Antibody Fv design against a DUF192 domain-containing protein from Enterobacterales

Target sequence: MKKTLLSLTLLATTCQASAQPCTVIFENGQLITLPAAVTQADQVKGLSGDNHNTGLILAWNTAEPRAVWMKNTPNPLTAAFISANGVIQSVQDMQPNSDTAHSSLHPTIAIIEMRTEKFKQFKLSKGDKVISSQCFPLK

Starting Fv, numbered sequentially along each chain: VH: QVHLQQSGAELMKPGASVKISCKATGYTLADHLMEWVKQRPGHGLEWLGEILLAARYIHYNEKFKGKATFTTDTSSNTAYMQLSSLTSEDSAVYYCSRIDGSTGVDYWGQGTSVTVSS VL: DIVMTQATPSIPVTPGESVSISCRSNKSLEDSNGNIYLYWFLQRPGQSPRLLIFRNSDRASGVPDRFSGSGSGTAFTLRISRVEAADVGIYFCLQDLNFTETFGAGTKLELK

Modelled complex:
């Protein structure tokens, strides 16, 4: 209802693009809060280089074929590919610094990336379902 | 078994355009990052940019924006680089390459010589 | 833009000698985690370039251990122990920080 000065300040201090936290809630009760990458520039940069202490949610308004990569990304990451209905379609482990694209199996509305050891703590796998998201629509 | 085969030498007039091909065998080109490199005698190597089609990613060296254009034909597993508005400064050997930063394995095309003369 | 400088255009060597090739950048090539985005290539006469060293100190596949990379910040060195005739060619450094890549001008290694 009201724009807050704090919300504008957070947008200015988290990255060049507006990287607002996005909370995703799964049907199994797991809750993940990570920065959202919604611009191509933020999505290309991903978790490379100096971006080192969090995961990232790549988010779109429409489901399409998507891919992620590991250029200049020195830590092992896991990507969960989320379909428009909120279902995790695949979970892919990604090797540091690989030149290989990791592609979705089906049209994808969001990708959750994080350190592989951290991802294991959420006990998420193919078939688990998002029931709420702050940064991408669910059908 | 991975191989990058480039098209043959080109003799071009100033102001024309040329399209260089780089055919990949042994892997799916669209799934891996590809680099384009220019080599002029006396100027060493210059990076033109890179493309990863599966990620819809293309990044051009600012110096070559509007000069070079990268495209890919997935049906033939072939990458293309087009040079527009050719000048004598475009006379060079052009390479396509793939470098895997995780394994330290690299692949290079054999190079395509472009000569621009009046 | 990050500028890469190889101040020495040519180094004559005798087989069996050790040689060092220098490369400097105008900005640090380290990220805050200590990763270094510096690469070395060899181009032998009439051939395409070939990767020697990636990420400053890691040898590429098939590269003998007499090649080693070192350095930090803005100053980097490729060392070749016991130079052989097959090592003749031009050595280029490359930086790949921030997804824009820049080569040094090259250093030619030639036998006396």
């Amino acid at each position: 209802m009201k724009k807050t000065l704090l919300s504008l300040t957070l947008l200015a201090t988290t990255c060049q693009a507006s990287a607002q936290p996005c909370t995703v809630i799964f049907e199994n009760g797991q809750l993940i809060t990570l920065p959202a990458a919604v611009t191509q520039a933020d999505q290309v940069k991903g978790l490379s280089g100096d971006n080192h202490n969090t995961g990232l949610i790549l988010a779109w308004n429409t489901a399409e074929p998507r891919a992620v990569w590991m250029k200049n990304t020195p830590n092992p990451l896991t990507a969960a590919f989320i379909s428009a209905n909120g279902v995790i379609q695949s979970v892919q482990d990604m090797q540091p610094n690989s030149d290989t694209a990791h592609s979705s199996l089906h049209p994808t509305i969001a990708i959750i990336e994080m350190r592989t050891e951290k991802f294991k703590q959420f006990k998420l796998s193919k078939g688990d379902k998002v029931i709420s998201s702050q940064c991408f629509p669910l059908k | 078994q991975v191989h990058l085969q480039q098209s043959g030498a080109e003799l071009m007039k100033p102001g024309a355009s040329v399209k260089i091909s780089c055919k990949a065998t042994g892997y799916t080109l669209a799934d891996h990052l590809m680099e384009w490199v220019k080599q002029r005698p006396g100027h060493g190597l210059e990076w033109l940019g890179e493309i990863l089609l599966a990620a819809r990613y293309i990044h051009y060296n600012e110096k070559f924006k509007g000069k070079a254009t990268f495209t890919t034909d997935t049906s033939s597993n072939t990458a293309y680089m087009q040079l527009s508005s050719l000048t004598s400064e475009d006379s060079a050997v052009y390479y396509c390459s793939r470098i895997d930063g995780s394994t330290g394995v690299d692949y290079w095309g054999q190079g395509t010589s472009v000569t621009v003369s009046s | 833009d990050i500028v890469m400088t190889q101040a020495t255009p040519s180094i004559p060597v005798t087989p069996g000698e050790s040689v060092s090739i220098s490369c400097r950048s105008n900005k640090s090539l380290e990220d805050s985690n200590g990763n270094i985005y510096l690469y070395w290539f060899l181009q032998r006469p009439g051939q395409s370039p070939r990767l020697l060293i990636f990420r400053n100190s890691d040898r590429a596949s098939g590269v003998p251990d007499r090649f080693s990379g070192s350095g930090s910040g803005t100053a980097f060195t490729l060392r070749i122990s016991r130079v052989e005739a097959a090592d003749v060619g031009i050595y280029f450094c490359l930086q790949d920080l921030n997804f824009t890549e820049t080569f040094g001008a090259g250093t030619k290694l030639e036998l006396k």

All structures and binding outcomes here were computed predictions, with no experimental measurements behind them.

The first step combined heavy D100N and light N33S. Heavy D100 lay against target D99 despite their like charges, and light N33 hydrogen-bonded to the backbone of target G49. Once both were made, the Fv was predicted to grip far more loosely than the starting design, which remained the working design. The complex could not be modelled reliably, so contacts offered no explanation.

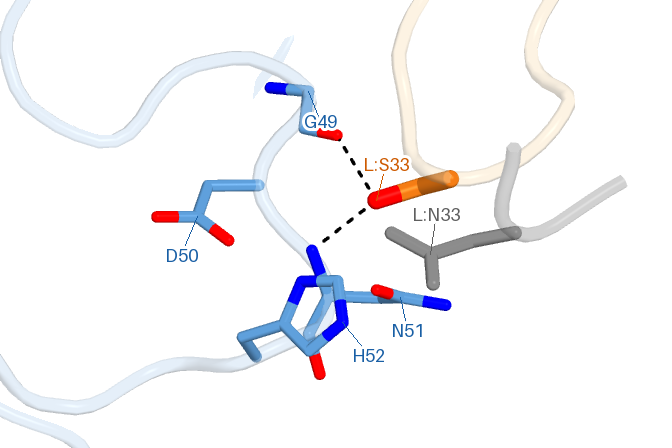
Light N33S near target G49, D50 and N51, with the old side chain gray, the new one orange and target residues blue. Only one of the repeated predictions is pictured each time, with dashes for its possible hydrogen bonds; a bond that most other predictions lack is treated as absent in the text.

Next came heavy A55I, in CDR-H2, where alanine only grazed target A67. The predicted outcome was an improvement. Isoleucine packed against target A67, V68 and W69, probably covering hydrophobic surface that alanine could not reach. It entered the working design.

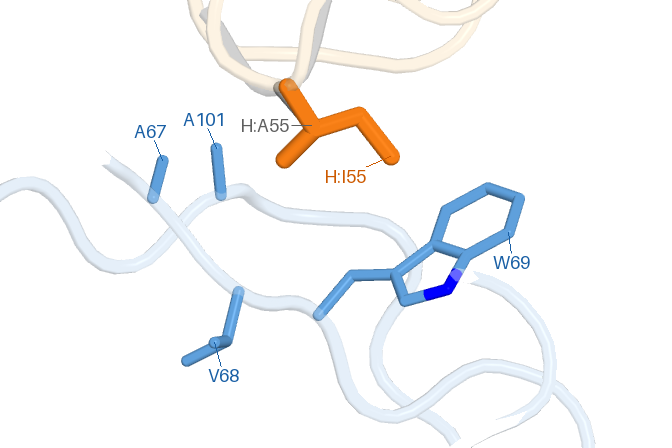
Heavy A55I with target A67, V68 and W69.

Heavy Y57N replaced a tyrosine resting on target V44 and W69. This variant's predicted binding was far weaker than the working design's. Asparagine hardly reached either residue, suggesting that the patch needed a large, mostly nonpolar partner. Tyrosine stayed.

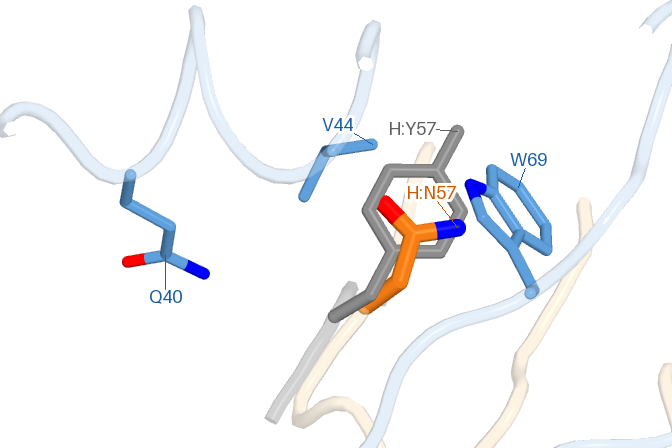
Heavy Y57N with target V44 and W69.

Heavy L33A shortened a CDR-H1 leucine that touched target W69, K71 and D99. The prediction was a loss of affinity. Alanine retained only D99, and uncovering the W69 ring was a likely cost. Leucine stayed.

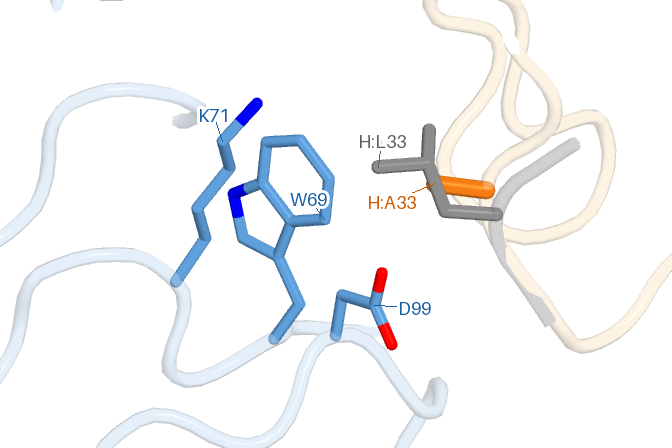
Heavy L33A with target W69, K71 and D99.

Heavy S102H was paired with light L97R. The CDR-H3 serine touched target S98 and made a backbone hydrogen bond with target N97, while the leucine brushed target N72. Under these replacements, predicted affinity went up. Histidine kept serine's contacts, added packing on target Q95 and P96, and hydrogen-bonded to the P96 backbone. Arginine formed a salt bridge with target D50. Either the wider loop coverage or the charge pairing could have helped, and both replacements were carried forward.

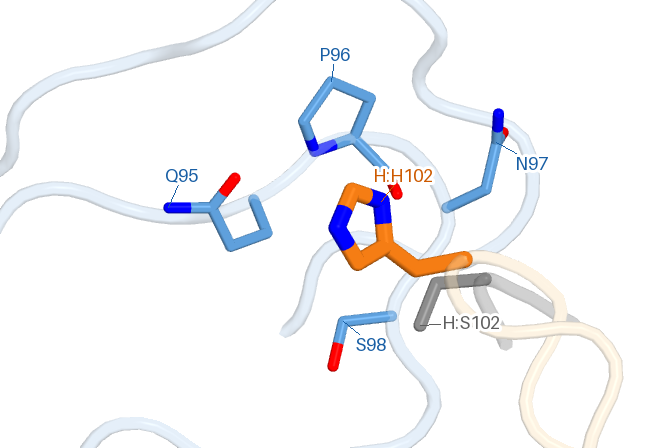
Heavy S102H with target Q95, P96, N97 and S98.

The next step brought heavy A30K, heavy I55M and light N35S. Heavy A30 had no lasting contact, heavy I55 covered target A67, V68 and W69, and light N35 leaned on target P74. Against the working design, the predicted advantage went to the variant. The longer, flexible methionine also reached target V44, whereas lysine found no stable partner and serine only skimmed P74, which light N33 now packed against. Fuller hydrophobic coverage was a plausible reason, though no replacement was isolated. All three were kept.

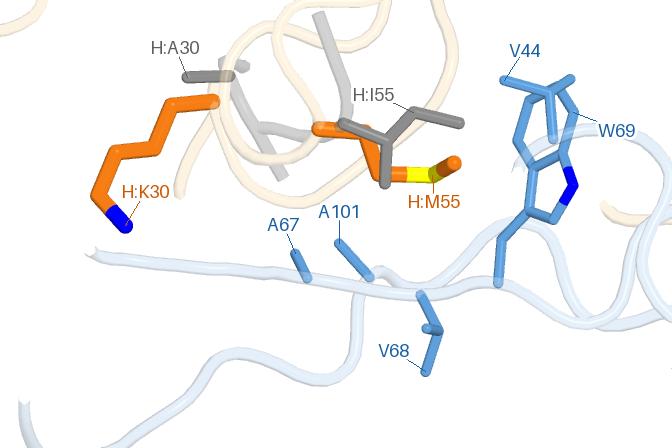
Heavy I55M and A30K with target V44, A67, V68 and W69.

Heavy D31R came with light D96W. Heavy D31 bonded backbone to backbone with target A101. Light D96, in CDR-L3, had a salt bridge to target K71 and a backbone hydrogen bond to target N72. Once these were replaced, the modelled grip was far looser. Arginine preserved the A101 bond and added another, but tryptophan scarcely met K71 or N72. Taking an acidic partner from K71 seemed the likelier cause, and both replacements were dropped.

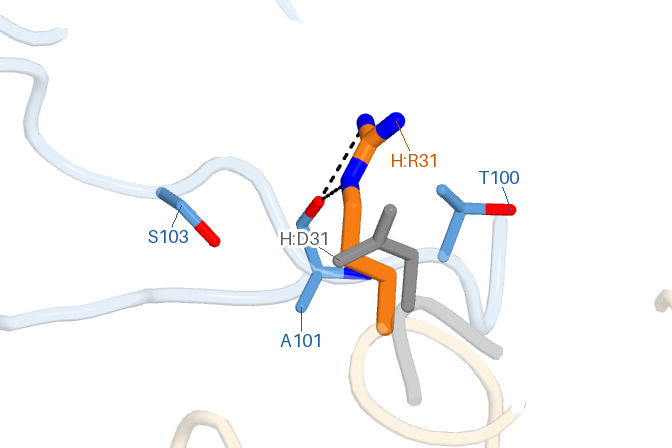
Heavy D31R with target T100, A101 and S103.

Light D96H and light F99D changed that same aspartate and a phenylalanine lying across target V44, W69, K71 and N72. The predicted outcome was a loss. Histidine hydrogen-bonded to N72 but gave up the K71 salt bridge, and the new aspartate held no lasting contact. An acid placed further along the loop apparently could not make up for the missing charge pair and aromatic packing. Neither was kept.

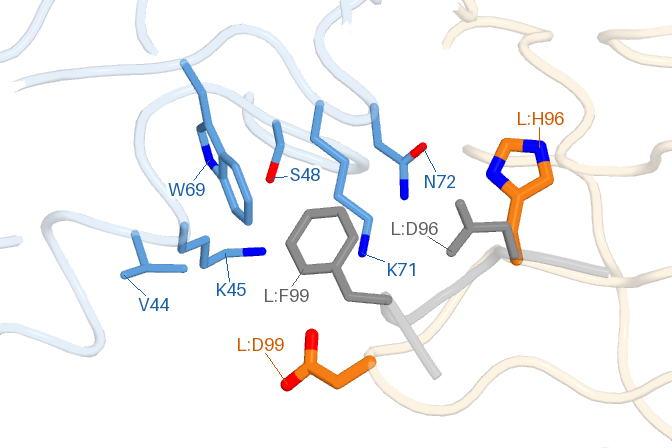
Light F99D and D96H with target V44, W69, K71 and N72.

Light S35G and light Y37K both sat in CDR-L1. The serine skimmed target P74, and the tyrosine packed against target N72 and hydrogen-bonded to its backbone. This variant's computed binding was far weaker. Glycine lost contact, while lysine still touched N72 without the hydrogen bond. Losing the ring and its hydroxyl, or loosening the loop with glycine, may have been responsible. The pair was discarded.

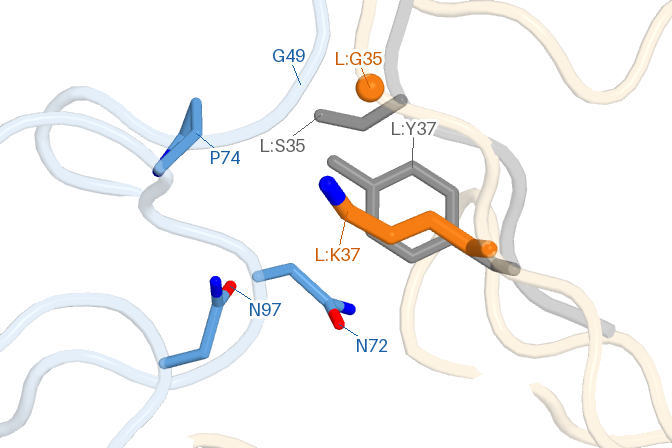
Light Y37K and S35G with target N72 and P74.

Heavy H102V was combined with light N33K. The histidine engaged the target loop from Q95 to S98, and the asparagine touched target N51 and P74. The prediction was essentially no change in affinity. Valine kept only the Q95 and S98 packing, while lysine hydrogen-bonded to the backbones of target L47, G49 and N51. Gains and losses may have cancelled, and the working design stood.

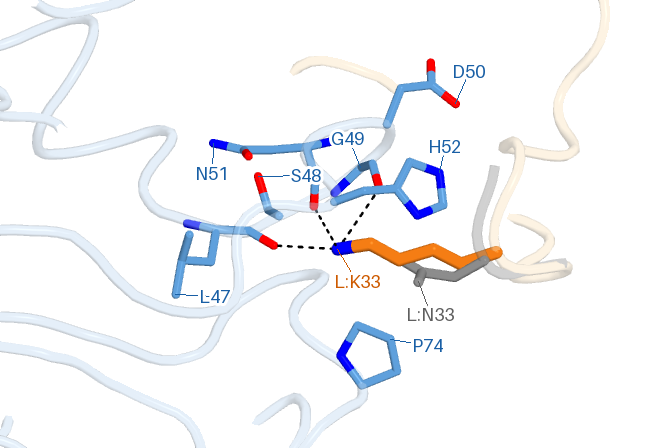
Light N33K with target L47, G49, N51 and P74.

Heavy L33F came with light Y39K. The leucine packed against target W69 and K71 and made a backbone bond with target D99, while the tyrosine only grazed target N72. Under this pair, predicted affinity fell sharply. Phenylalanine kept leucine's contacts and lysine had no stable partner, but heavy M55 lost target V44, and heavy R56 lost its bonds to target Q40 and P65. Extra bulk may have shifted the fit, or losing the tyrosine may have disturbed the Fv itself. Neither was adopted.

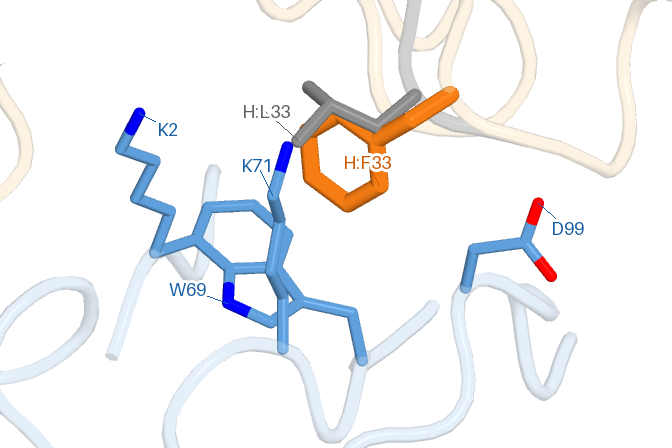
Heavy L33F with target W69, K71 and D99.

Heavy R56K replaced an arginine that formed a salt bridge with target E64, hydrogen-bonded to target Q40 and P65, and sat near the like-charged target R66. Against the working design, predicted binding was roughly a tie. Lysine kept the E64 and Q40 interactions without the P65 bond or the approach to R66, suggesting that either positive side chain served. Arginine remained.

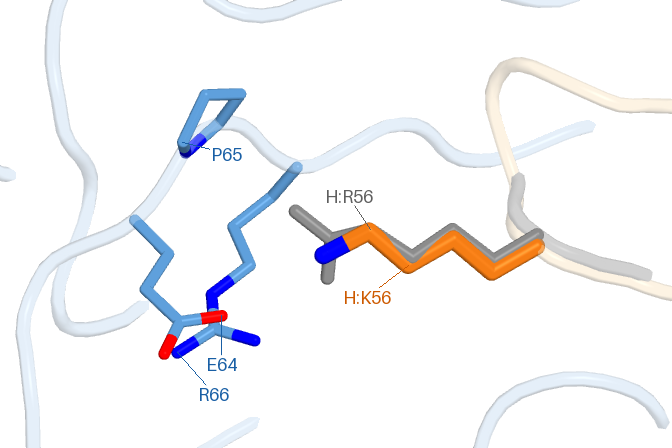
Heavy R56K with target E64, P65 and R66.

Heavy M55Y was joined by heavy D100R. The methionine covered target V44, A67, V68 and W69, and the aspartate lay against target D99. Once both were made, the expected grip was far looser. Tyrosine kept the packing and bonded to the backbone of target Q43. Arginine hardly touched D99 despite its opposite charge, and heavy H102 lost its Q95 contact and P96 hydrogen bond. The aspartate may have helped shape CDR-H3, which would also fit the D100N result, but it was never replaced alone. Both replacements were dropped.

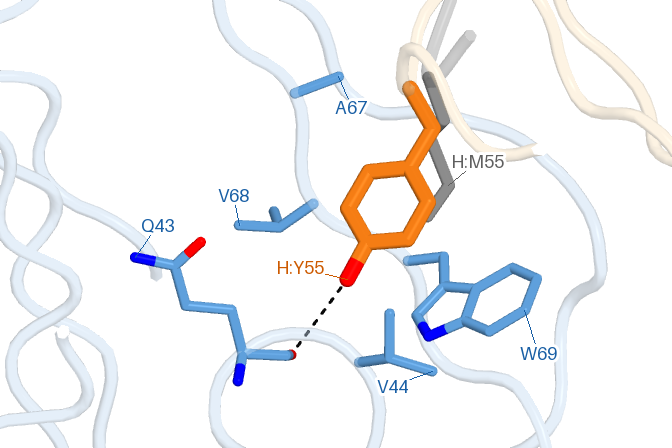
Heavy M55Y with target Q43, V44, A67, V68 and W69.

Heavy L33P and heavy R98F changed the leucine on target W69, K71 and D99 and an arginine salt-bridged to that same D99. The predicted outcome was little change. Proline packed against W69 and D99 but lost the backbone bond, phenylalanine only brushed D99, and heavy G101 gained a backbone bond to it. Proline still covered W69, unlike alanine earlier, which may explain the tolerance. The working design was unchanged.

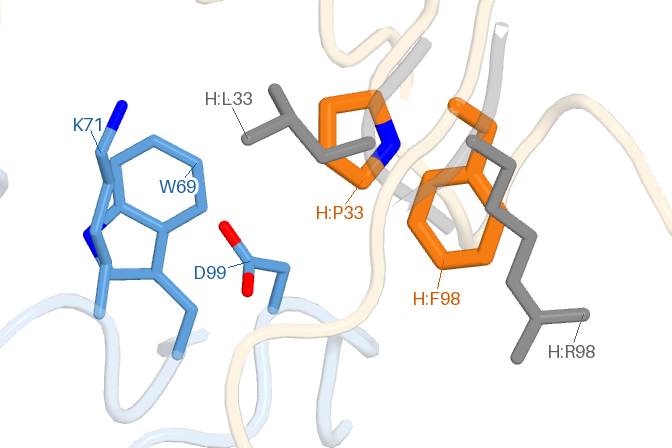
Heavy L33P and R98F with target W69, K71 and D99.

Heavy L52W, A54P and I99V came together. The leucine packed against target W69 and A101, the alanine grazed target A67, A101 and S103, and the isoleucine brushed target D99. This variant's predicted binding was far weaker. Tryptophan added target A67 and V68, proline packed against A101, and valine remained peripheral. However, heavy H32 and L33 lost hydrogen bonds to target T100 and D99, respectively. Crowding may have displaced CDR-H1, and none of the replacements was kept.

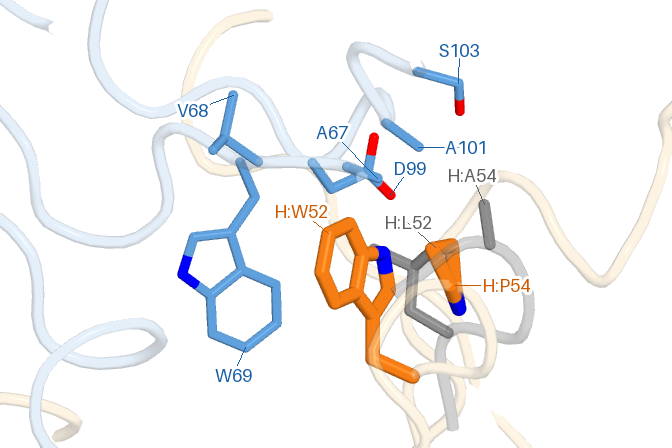
Heavy L52W and A54P with target A67, V68, W69 and A101.

Heavy L52F was paired with heavy H102F, replacing the leucine on target W69 and A101 and the histidine along target Q95 to S98. The prediction was a large loss of affinity. Both rings retained the packing, but the side-chain hydrogen bond to target P96 disappeared, as did heavy L33's backbone bond to target D99. Since the valine variant had tied without either bond, bulk at heavy 52 was a suspect, as with tryptophan, though unproven. The pair was rejected.

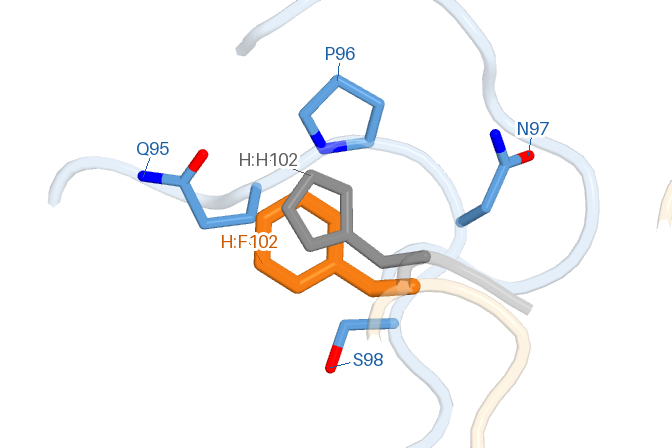
Heavy H102F with target Q95, P96, N97 and S98.

The best design overall carried heavy A30K, A55M and S102H with light N35S and L97R. It was predicted to bind far better than the start, with a confidently modelled interface, although light R97's salt bridge did not persist there.

Final Fv: VH: QVHLQQSGAELMKPGASVKISCKATGYTLKDHLMEWVKQRPGHGLEWLGEILLAMRYIHYNEKFKGKATFTTDTSSNTAYMQLSSLTSEDSAVYYCSRIDGHTGVDYWGQGTSVTVSS VL: DIVMTQATPSIPVTPGESVSISCRSNKSLEDSNGSIYLYWFLQRPGQSPRLLIFRNSDRASGVPDRFSGSGSGTAFTLRISRVEAADVGIYFCLQDRNFTETFGAGTKLELK

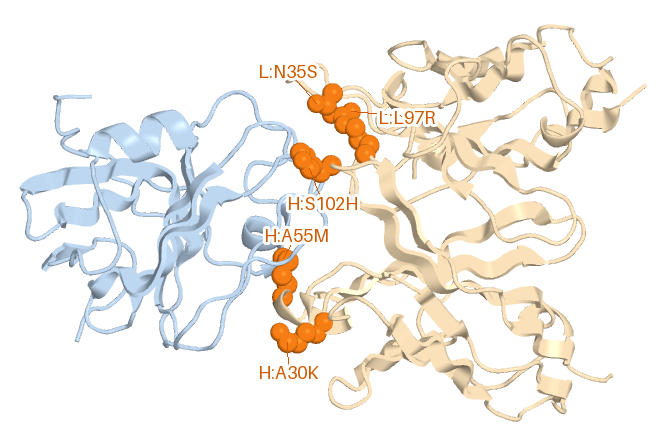
The final complex, with the target pale blue, the Fv pale orange and side chains differing from the start as orange spheres.

Overall, the predictions favored hydrophobic coverage of target W69 and nearby V44, A67 and V68. That meant medium-sized aliphatic side chains at heavy 33, 52 and 55, with aromatics at heavy 57 and light 99. They also favored acids around target K71 (heavy E50, light D96 and E101), a positive charge at heavy 56 for target E64, tyrosine at light 37 for target N72, and histidine at heavy 102 along target Q95 to S98.

The clearest things to avoid were alanine at heavy 33 and asparagine at heavy 57. Aromatics at heavy 33, 52 or 55, and replacing heavy D100 or light D96, also accompanied predicted losses, though always alongside other changes.